Antibody Fv design against an addiction module antitoxin

The target is an addiction module antitoxin from Pseudomonadota.

Target sequence: MTRVSKEFIHEGRYCAEVQVELIEDDTAWSPYLSPAEVRKLECAREALRRGDLTEAAKYGRVFELMPVAAE

Starting Fv, with heavy (HC) and light (LC) chains each numbered sequentially: VH: EVQLVQSGAEVKKPGESLKISCKGSGYTFSIYWTAWVRQMPGKGLEWMGMIWLLLSDIRYSPSFQGQVTISADKSITTAYLQWSSLKASDTAMYYCARPGLYPSDGIEYWGQGTLVTVSS VL: DIVMTQTPLSSPVTLGQPASISCRSSQSLLDSKGNNLLSWLQQRPGQPPRLLIYKASTRASGVPDRFSGSGAGTDFTLKISRVEAEDVGVYYCMQSLELPVTFGGGTKVEIK

This is the structural model for those sequences.
Amino acid sequence: MTRVSKEFIHEGRYCAEVQVELIEDDTAWSPYLSPAEVRKLECAREALRRGDLTEAAKYGRVFELMPVAAE
Amino acid sequence: EVQLVQSGAEVKKPGESLKISCKGSGYTFSIYWTAWVRQMPGKGLEWMGMIWLLLSDIRYSPSFQGQVTISADKSITTAYLQWSSLKASDTAMYYCARPGLYPSDGIEYWGQGTLVTVSS
Amino acid sequence: DIVMTQTPLSSPVTLGQPASISCRSSQSLLDSKGNNLLSWLQQRPGQPPRLLIYKASTRASGVPDRFSGSGAGTDFTLKISRVEAEDVGVYYCMQSLELPVTFGGGTKVEIK
């Protein structure tokens, strides 16, 4: 069984919305991320950390976080 | 580099509340379980439970269900272990740990431990 | 719950000599993928646990090859081929097949 979820990765001024597939089975540890989904999330996180928004956007929608109000 | 850094030692009296913390860094915090393990003085290891933020999933050992609260704050990559009313029998070392992605991977990363002493 | 039983409770060893630790589980630790979900942890005095072995026989990164794990099903063994001073501590087996995760009672290795 497979479930789809969204993970929001926040690094500094940036956030990425990354969709991932979860594998469900009957074991007590279920559900799981596949190694490929884990790599996708880690690549997105690392791209955001170094400010590479073009690379981050390959994995999902990228947002820049702005303060709502000045002092 | 993966690190788990726990809050400092605590000396408390019976009946007081307590919340200890475990900050994870060097990895995507939400995609790994964070576990809590108790070690009473001179005793072995006891798995208390674990939390997975991706699905907001919390699993307790039956021995600790209802005795402690496990929680986390994703924005600061920190997991918590909390008591509403401490007992002298809660005196122990408490470790946080990060299991691998799969049960077969064991538990490779451990925090330094938080010593909690509860005495009159 | 899966009960994990370790023997011996204490293992005094002369430097350079082998040590052997046994762990028995109350039920098979073999999963549907053919892995035995048994790990060995080392806890040196005053330190947190350290992963030595997972999947019964796979050494974790940075673990010296004098540590080896063997066994399957319900019976597992950790061996230290030549005990060094830094190997002093308590060793635990751990199963992760089912929740709750459970540990053996520990084996203290010490230099005599």

All structures and binding changes described here are computed predictions, not laboratory measurements.

Design 1. HC W52F shrinks a CDR-H2 tryptophan that rests against target Pro31. The design is predicted to bind worse, and the starting Fv remains the parent. Phe52 contacts target Leu22 and Pro31, but HC Leu54 leaves target Leu33 and the hydrogen bonds around target Trp29 rearrange. The larger indole may help hold neighbouring contacts in register.

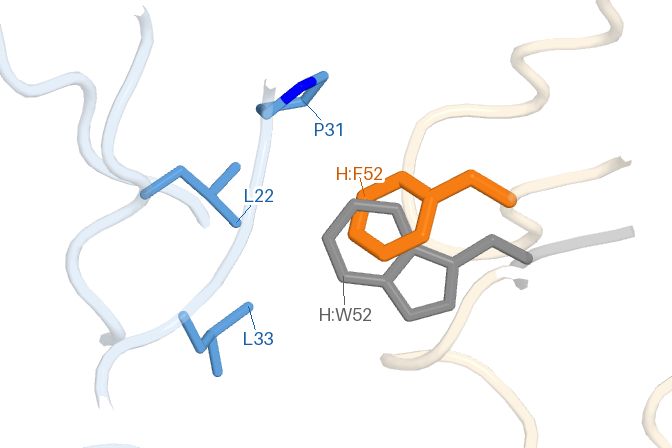
HC W52F, with the old side chain in gray, the new one in orange, and target Leu22, Pro31 and Leu33 in blue. Throughout, dashed lines are the polar contacts of just the one model drawn; the discussion ignores those that don't recur across predictions.

Design 2. HC R59Q/LC V101I replaces a CDR-H2 arginine that hydrogen-bonds to the backbone of target Ala28 and Ser30, and a CDR-L3 valine that grazes target Trp29. The pair is inferior by the score and is dropped. LC Ile101 packs against Trp29, while HC Gln59 makes no lasting contact. Glutamine may be too short to reach the target loop, though the two mutations are not tested separately.

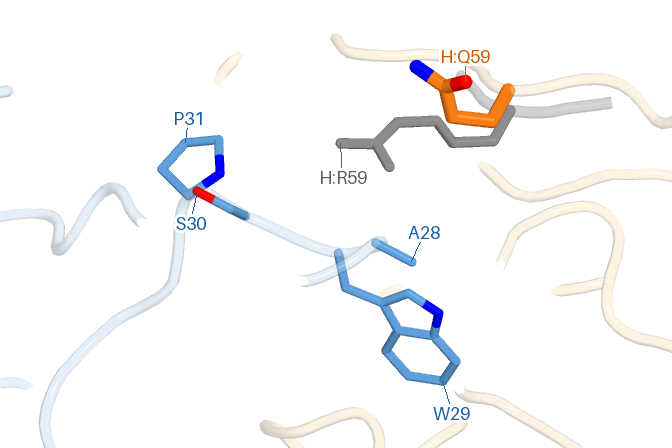
HC R59Q beside target Ala28, Trp29, Ser30 and Pro31.

Design 3. HC Y102W enlarges a CDR-H3 tyrosine that lies against target Tyr32 and Pro35 and hydrogen-bonds to the backbone of target Leu33. The mutation is predicted to be tolerated, without gain, so the parent stays. Trp102 keeps the packing and adds target Ser34 but loses the hydrogen bond, which plausibly amounts to an even trade.

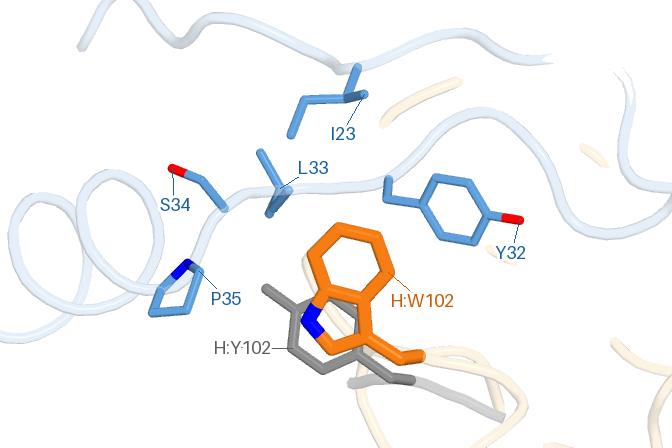
HC Y102W with target Tyr32, Leu33, Ser34 and Pro35.

Design 4. HC S30W/L55D changes a CDR-H1 serine that hydrogen-bonds to target Glu7 and a CDR-H2 leucine that contacts target Leu22 and Pro31. Predicted binding is about the same, and neither mutation is kept. HC Trp30 reaches target Ile9 and Leu41, and HC Asp55 forms a salt bridge with target Arg3. These gains may be offset at framework HC Lys74, which loses its links to target Glu7 and Phe8.

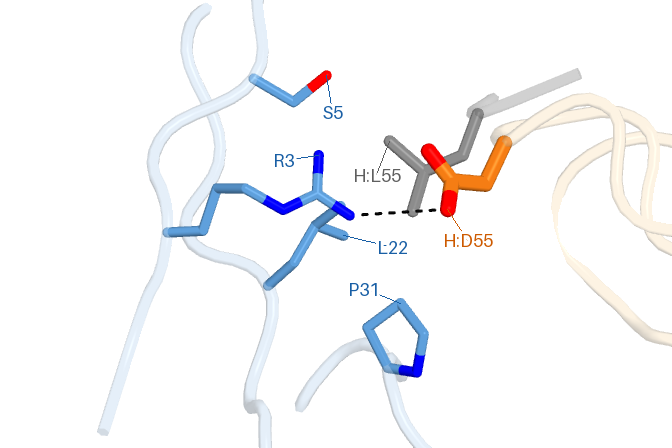
HC L55D near target Arg3, Ser5, Leu22 and Pro31.

Design 5. HC L53P/L54Q replaces adjacent CDR-H2 leucines. The first has no stable target contact, and the second sits against target Glu7, Leu22 and Leu33. The combination is predicted to be damaging and is set aside. Gln54 instead hydrogen-bonds to target Arg45 and the backbone of target Phe8, and HC Trp52 leaves target Pro31. The pose appears to shift away from the hydrophobic patch, which could reflect the polar glutamine, the proline's backbone constraint or both.

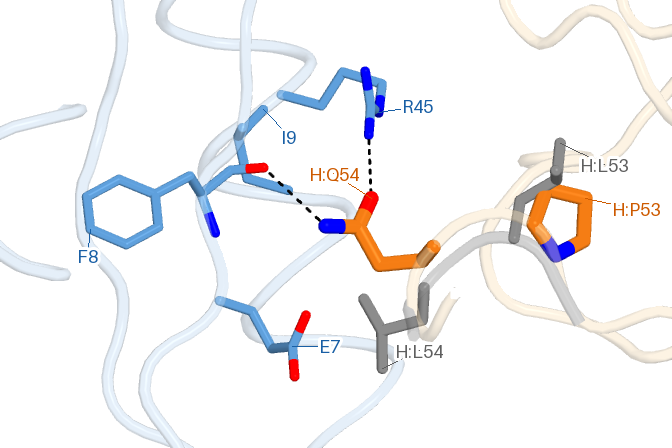
HC L53P/L54Q, with the old binder overlaid on the new pose, near target Glu7, Phe8, Ile9 and Arg45.

Design 6. HC T28K/P103Y alters a CDR-H1 threonine that hydrogen-bonds to target Glu42 and a CDR-H3 proline that touches target Trp29. This design is predicted to bind far worse, leaving the parent in place. HC Lys28 switches to a salt bridge with target Glu7 and a hydrogen bond to the backbone of target Phe8, while HC Tyr103 meets target Thr27, Trp29 and Tyr32. Losing hold of the target helix at Glu42 may be costly, but so may removing the proline.

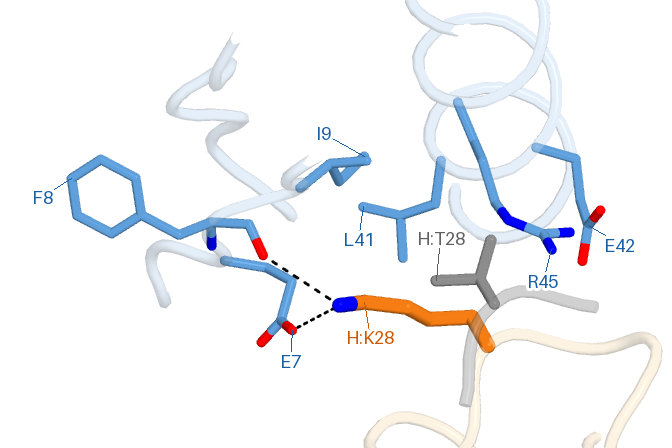
HC T28K among target Glu7, Phe8, Glu42 and Arg45.

Design 7. HC M50T/W52V puts small, branched residues in place of CDR-H2 side chains that contact target Trp29 and Pro31, respectively. By the score it is far inferior, and it is discarded. No reliable pose emerges, so new contacts cannot be described. Loss of hydrophobic bulk is a reasonable guess, consistent with design 1.

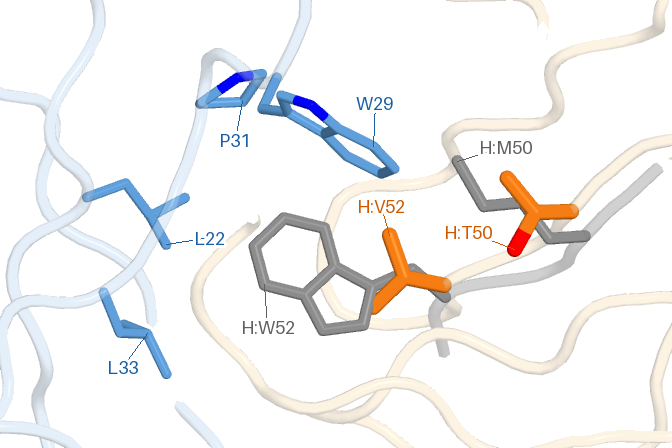
HC M50T/W52V with target Leu22, Trp29, Pro31 and Leu33.

Design 8. HC Y27K replaces a CDR-H1 tyrosine that only brushes target Glu42 and Arg45. The mutation is predicted to be severely damaging and is not kept. The modelled pose becomes uncertain, and the tyrosine's marginal contacts do not explain so large an effect. Its ring may support the shape of CDR-H1.

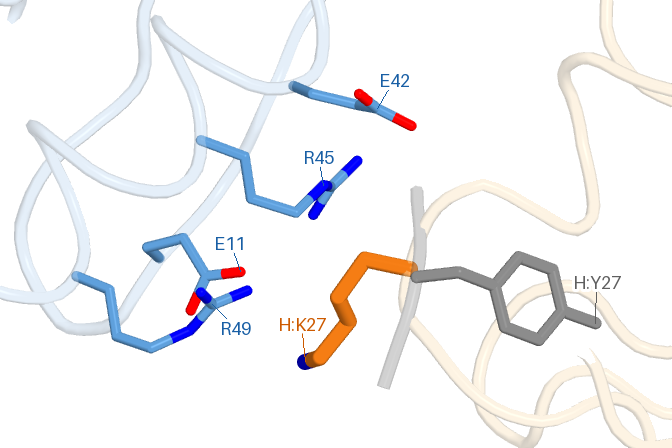
HC Y27K near target Glu11, Glu42, Arg45 and Arg49.

Design 9. HC T28I makes a nonpolar residue of the threonine that hydrogen-bonds to target Glu42. The mutation is predicted to be advantageous, and this design becomes the parent. Ile28 gives up the hydrogen bonding and lies along the target helix at Leu41, Glu42 and Arg45. The leucine and the aliphatic stems of the charged residues probably offer a surface better suited to hydrophobic packing than to a hydroxyl.

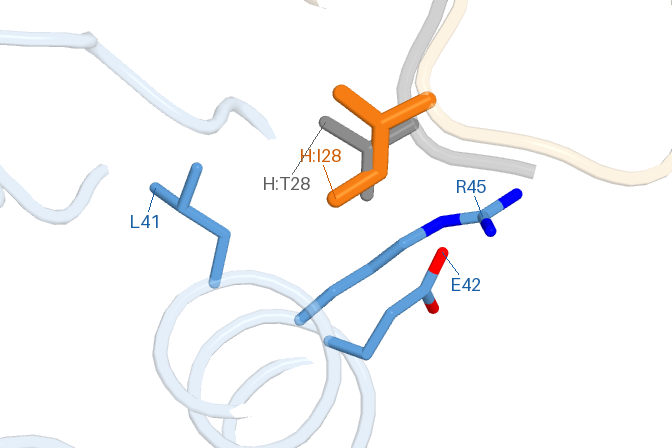
HC T28I beside target Leu41, Glu42 and Arg45.

Design 10. HC I28K/LC E98M replaces that isoleucine, which contacts target Leu41, Glu42 and Arg45, and a CDR-L3 glutamate at the edge of target Trp29. Predicted binding falls sharply, so the T28I parent stands. HC Lys28 retains only the Arg45 contact, and LC Met98 scarcely reaches target Ala28. Reduced packing and a positive charge beside arginine are likely costs. Both designs with lysine here fare badly, although each carries a second mutation.

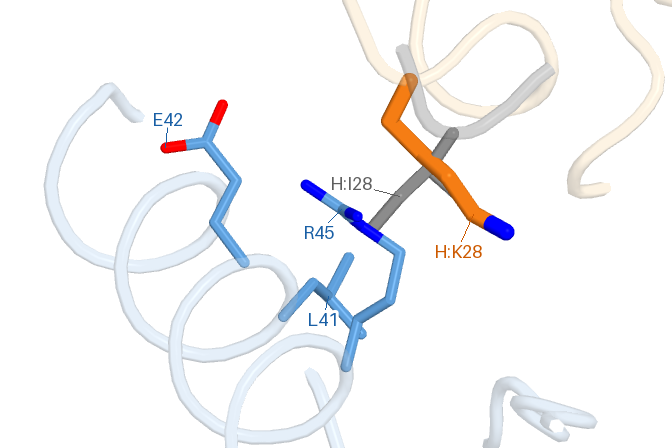
HC I28K beside target Leu41, Glu42 and Arg45.

Design 11. HC S104Y adds a ring at a CDR-H3 position with no persistent target contact. The design is about level with the parent by the score and is not adopted. Tyr104 also fails to engage the target, suggesting that the position has room for bulk but gains little from it.

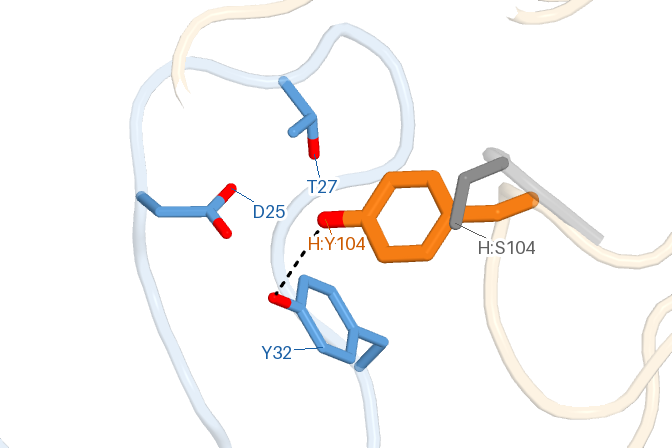
HC S104Y with target Asp25, Thr27 and Tyr32.

Design 12. HC I28T/P99I restores threonine where isoleucine lies on the target helix and replaces a CDR-H3 proline that contacts target Trp29. It is predicted to bind worse than the parent, which is retained. HC Thr28 hydrogen-bonds to target Glu42 and Arg45, and HC Ile99 still contacts Trp29. The result fits the preference for packing inferred from design 9, though P99I may contribute.

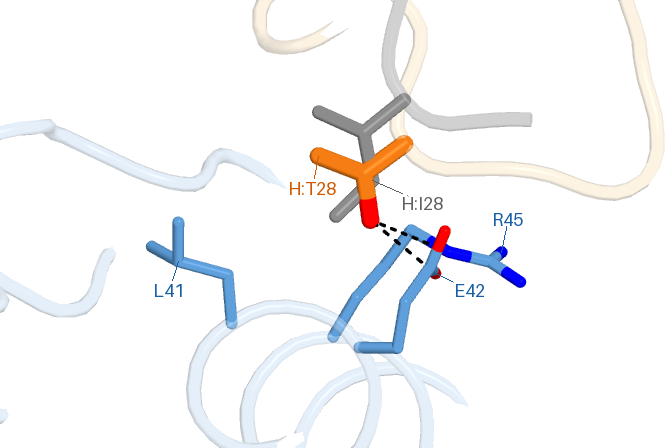
HC I28T beside target Leu41, Glu42 and Arg45.

Design 13. HC Y27V substitutes a small hydrophobic residue for the tyrosine, which in this parent just skims target Arg45. The design is much inferior by the score and is dropped. Val27 is similarly peripheral, but elsewhere HC Ile31 loses target Glu7, HC Trp52 loses target Leu22, and hydrogen bonds to target Trp29 rearrange. Since lysine and valine both do poorly, a structural role for the tyrosine is more plausible than a charge effect alone.

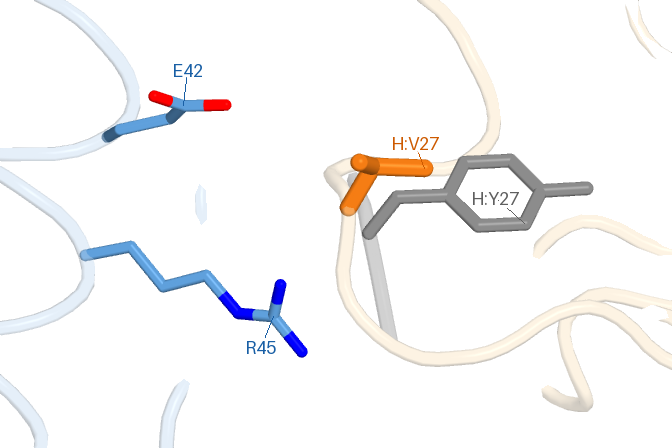
HC Y27V near target Glu42 and Arg45.

Design 14. HC D105P/G106A changes neighbouring CDR-H3 residues, neither in regular contact with the target. The pair is predicted to bind better and joins T28I in the parent. Pro105 packs against target Trp29, while Ala106 stays out of contact. CDR-H1 also adjusts, with HC Ile28 trading target Glu42 for Ile9 and HC Ile31 losing target Glu7 and Val38. Added packing and a stiffer CDR-H3 may both help, but neither mutation can be credited alone.

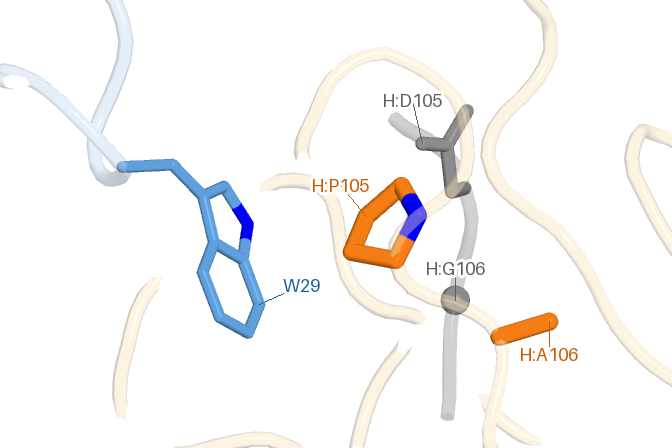
HC D105P/G106A with target Trp29.

Design 15. HC I31A trims a CDR-H1 isoleucine that now contacts target Leu33 and Leu41. The design is superior by the score, and the mutation is carried forward. HC Ala31 and HC Tyr32 settle against target Val38, HC Ile28 regains target Glu42, and the backbone hydrogen bond to target Arg45 moves from HC Gly26 to HC Tyr27. The smaller side chain probably lets the loop sit more snugly on the helix.

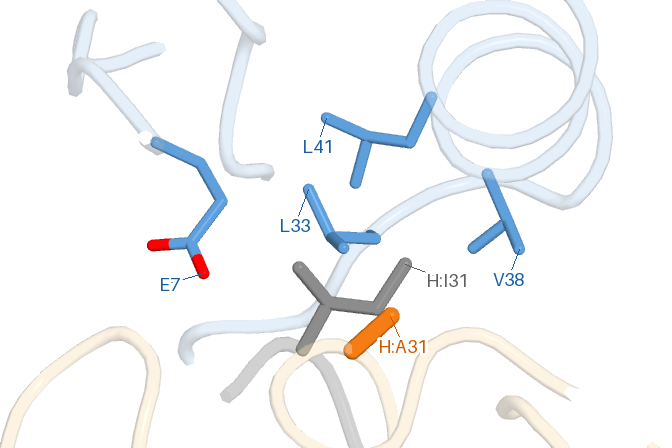
HC I31A among target Glu7, Leu33, Val38 and Leu41.

The best design overall is design 15, carrying HC T28I/I31A/D105P/G106A and an unchanged LC. It is predicted to bind far better than the starting Fv, and its interface is modelled with confidence.

Final sequence: VH: EVQLVQSGAEVKKPGESLKISCKGSGYIFSAYWTAWVRQMPGKGLEWMGMIWLLLSDIRYSPSFQGQVTISADKSITTAYLQWSSLKASDTAMYYCARPGLYPSPAIEYWGQGTLVTVSS VL: DIVMTQTPLSSPVTLGQPASISCRSSQSLLDSKGNNLLSWLQQRPGQPPRLLIYKASTRASGVPDRFSGSGAGTDFTLKISRVEAEDVGVYYCMQSLELPVTFGGGTKVEIK

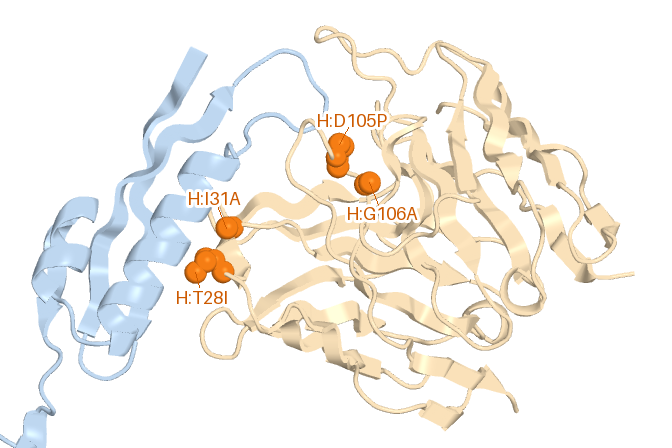
The whole final complex, with the target in pale blue, the binder in pale orange and side chains that differ from the start as orange spheres.

Along the target helix from Val38 to Arg45, the predictions favor a close, nonpolar fit, with isoleucine at HC 28 and a small alanine at HC 31. Each is supported by a single-mutation comparison. Around target Trp29 they favor a largely hydrophobic enclosure of HC Trp33, Met50, Pro99, Tyr102 and Pro105 with LC Ser96 and Val101. HC Pro105 is best kept together with Ala106, and HC 102 accepts either tyrosine or tryptophan. The target patch of Leu22, Pro31 and Leu33 appears to suit large hydrophobic residues, namely HC Trp52 and, on less direct evidence, HC Leu54.

Polar contacts complete the modelled interface: HC Arg59 with the target loop backbone, HC Ser30 and Lys74 with target Glu7, and LC Ser32 and Lys33 with target Asp26 and Asp25, respectively. The predictions argue against shrinking HC Trp52 or replacing HC Tyr27, however little the latter's side chain touches. On the evidence of paired mutations only, they also disfavor lysine at HC 28 and glutamine at HC 54 or 59. New hydrogen bonds and salt bridges alone do not signal a predicted gain here, and the favored changes are those that refine nonpolar packing.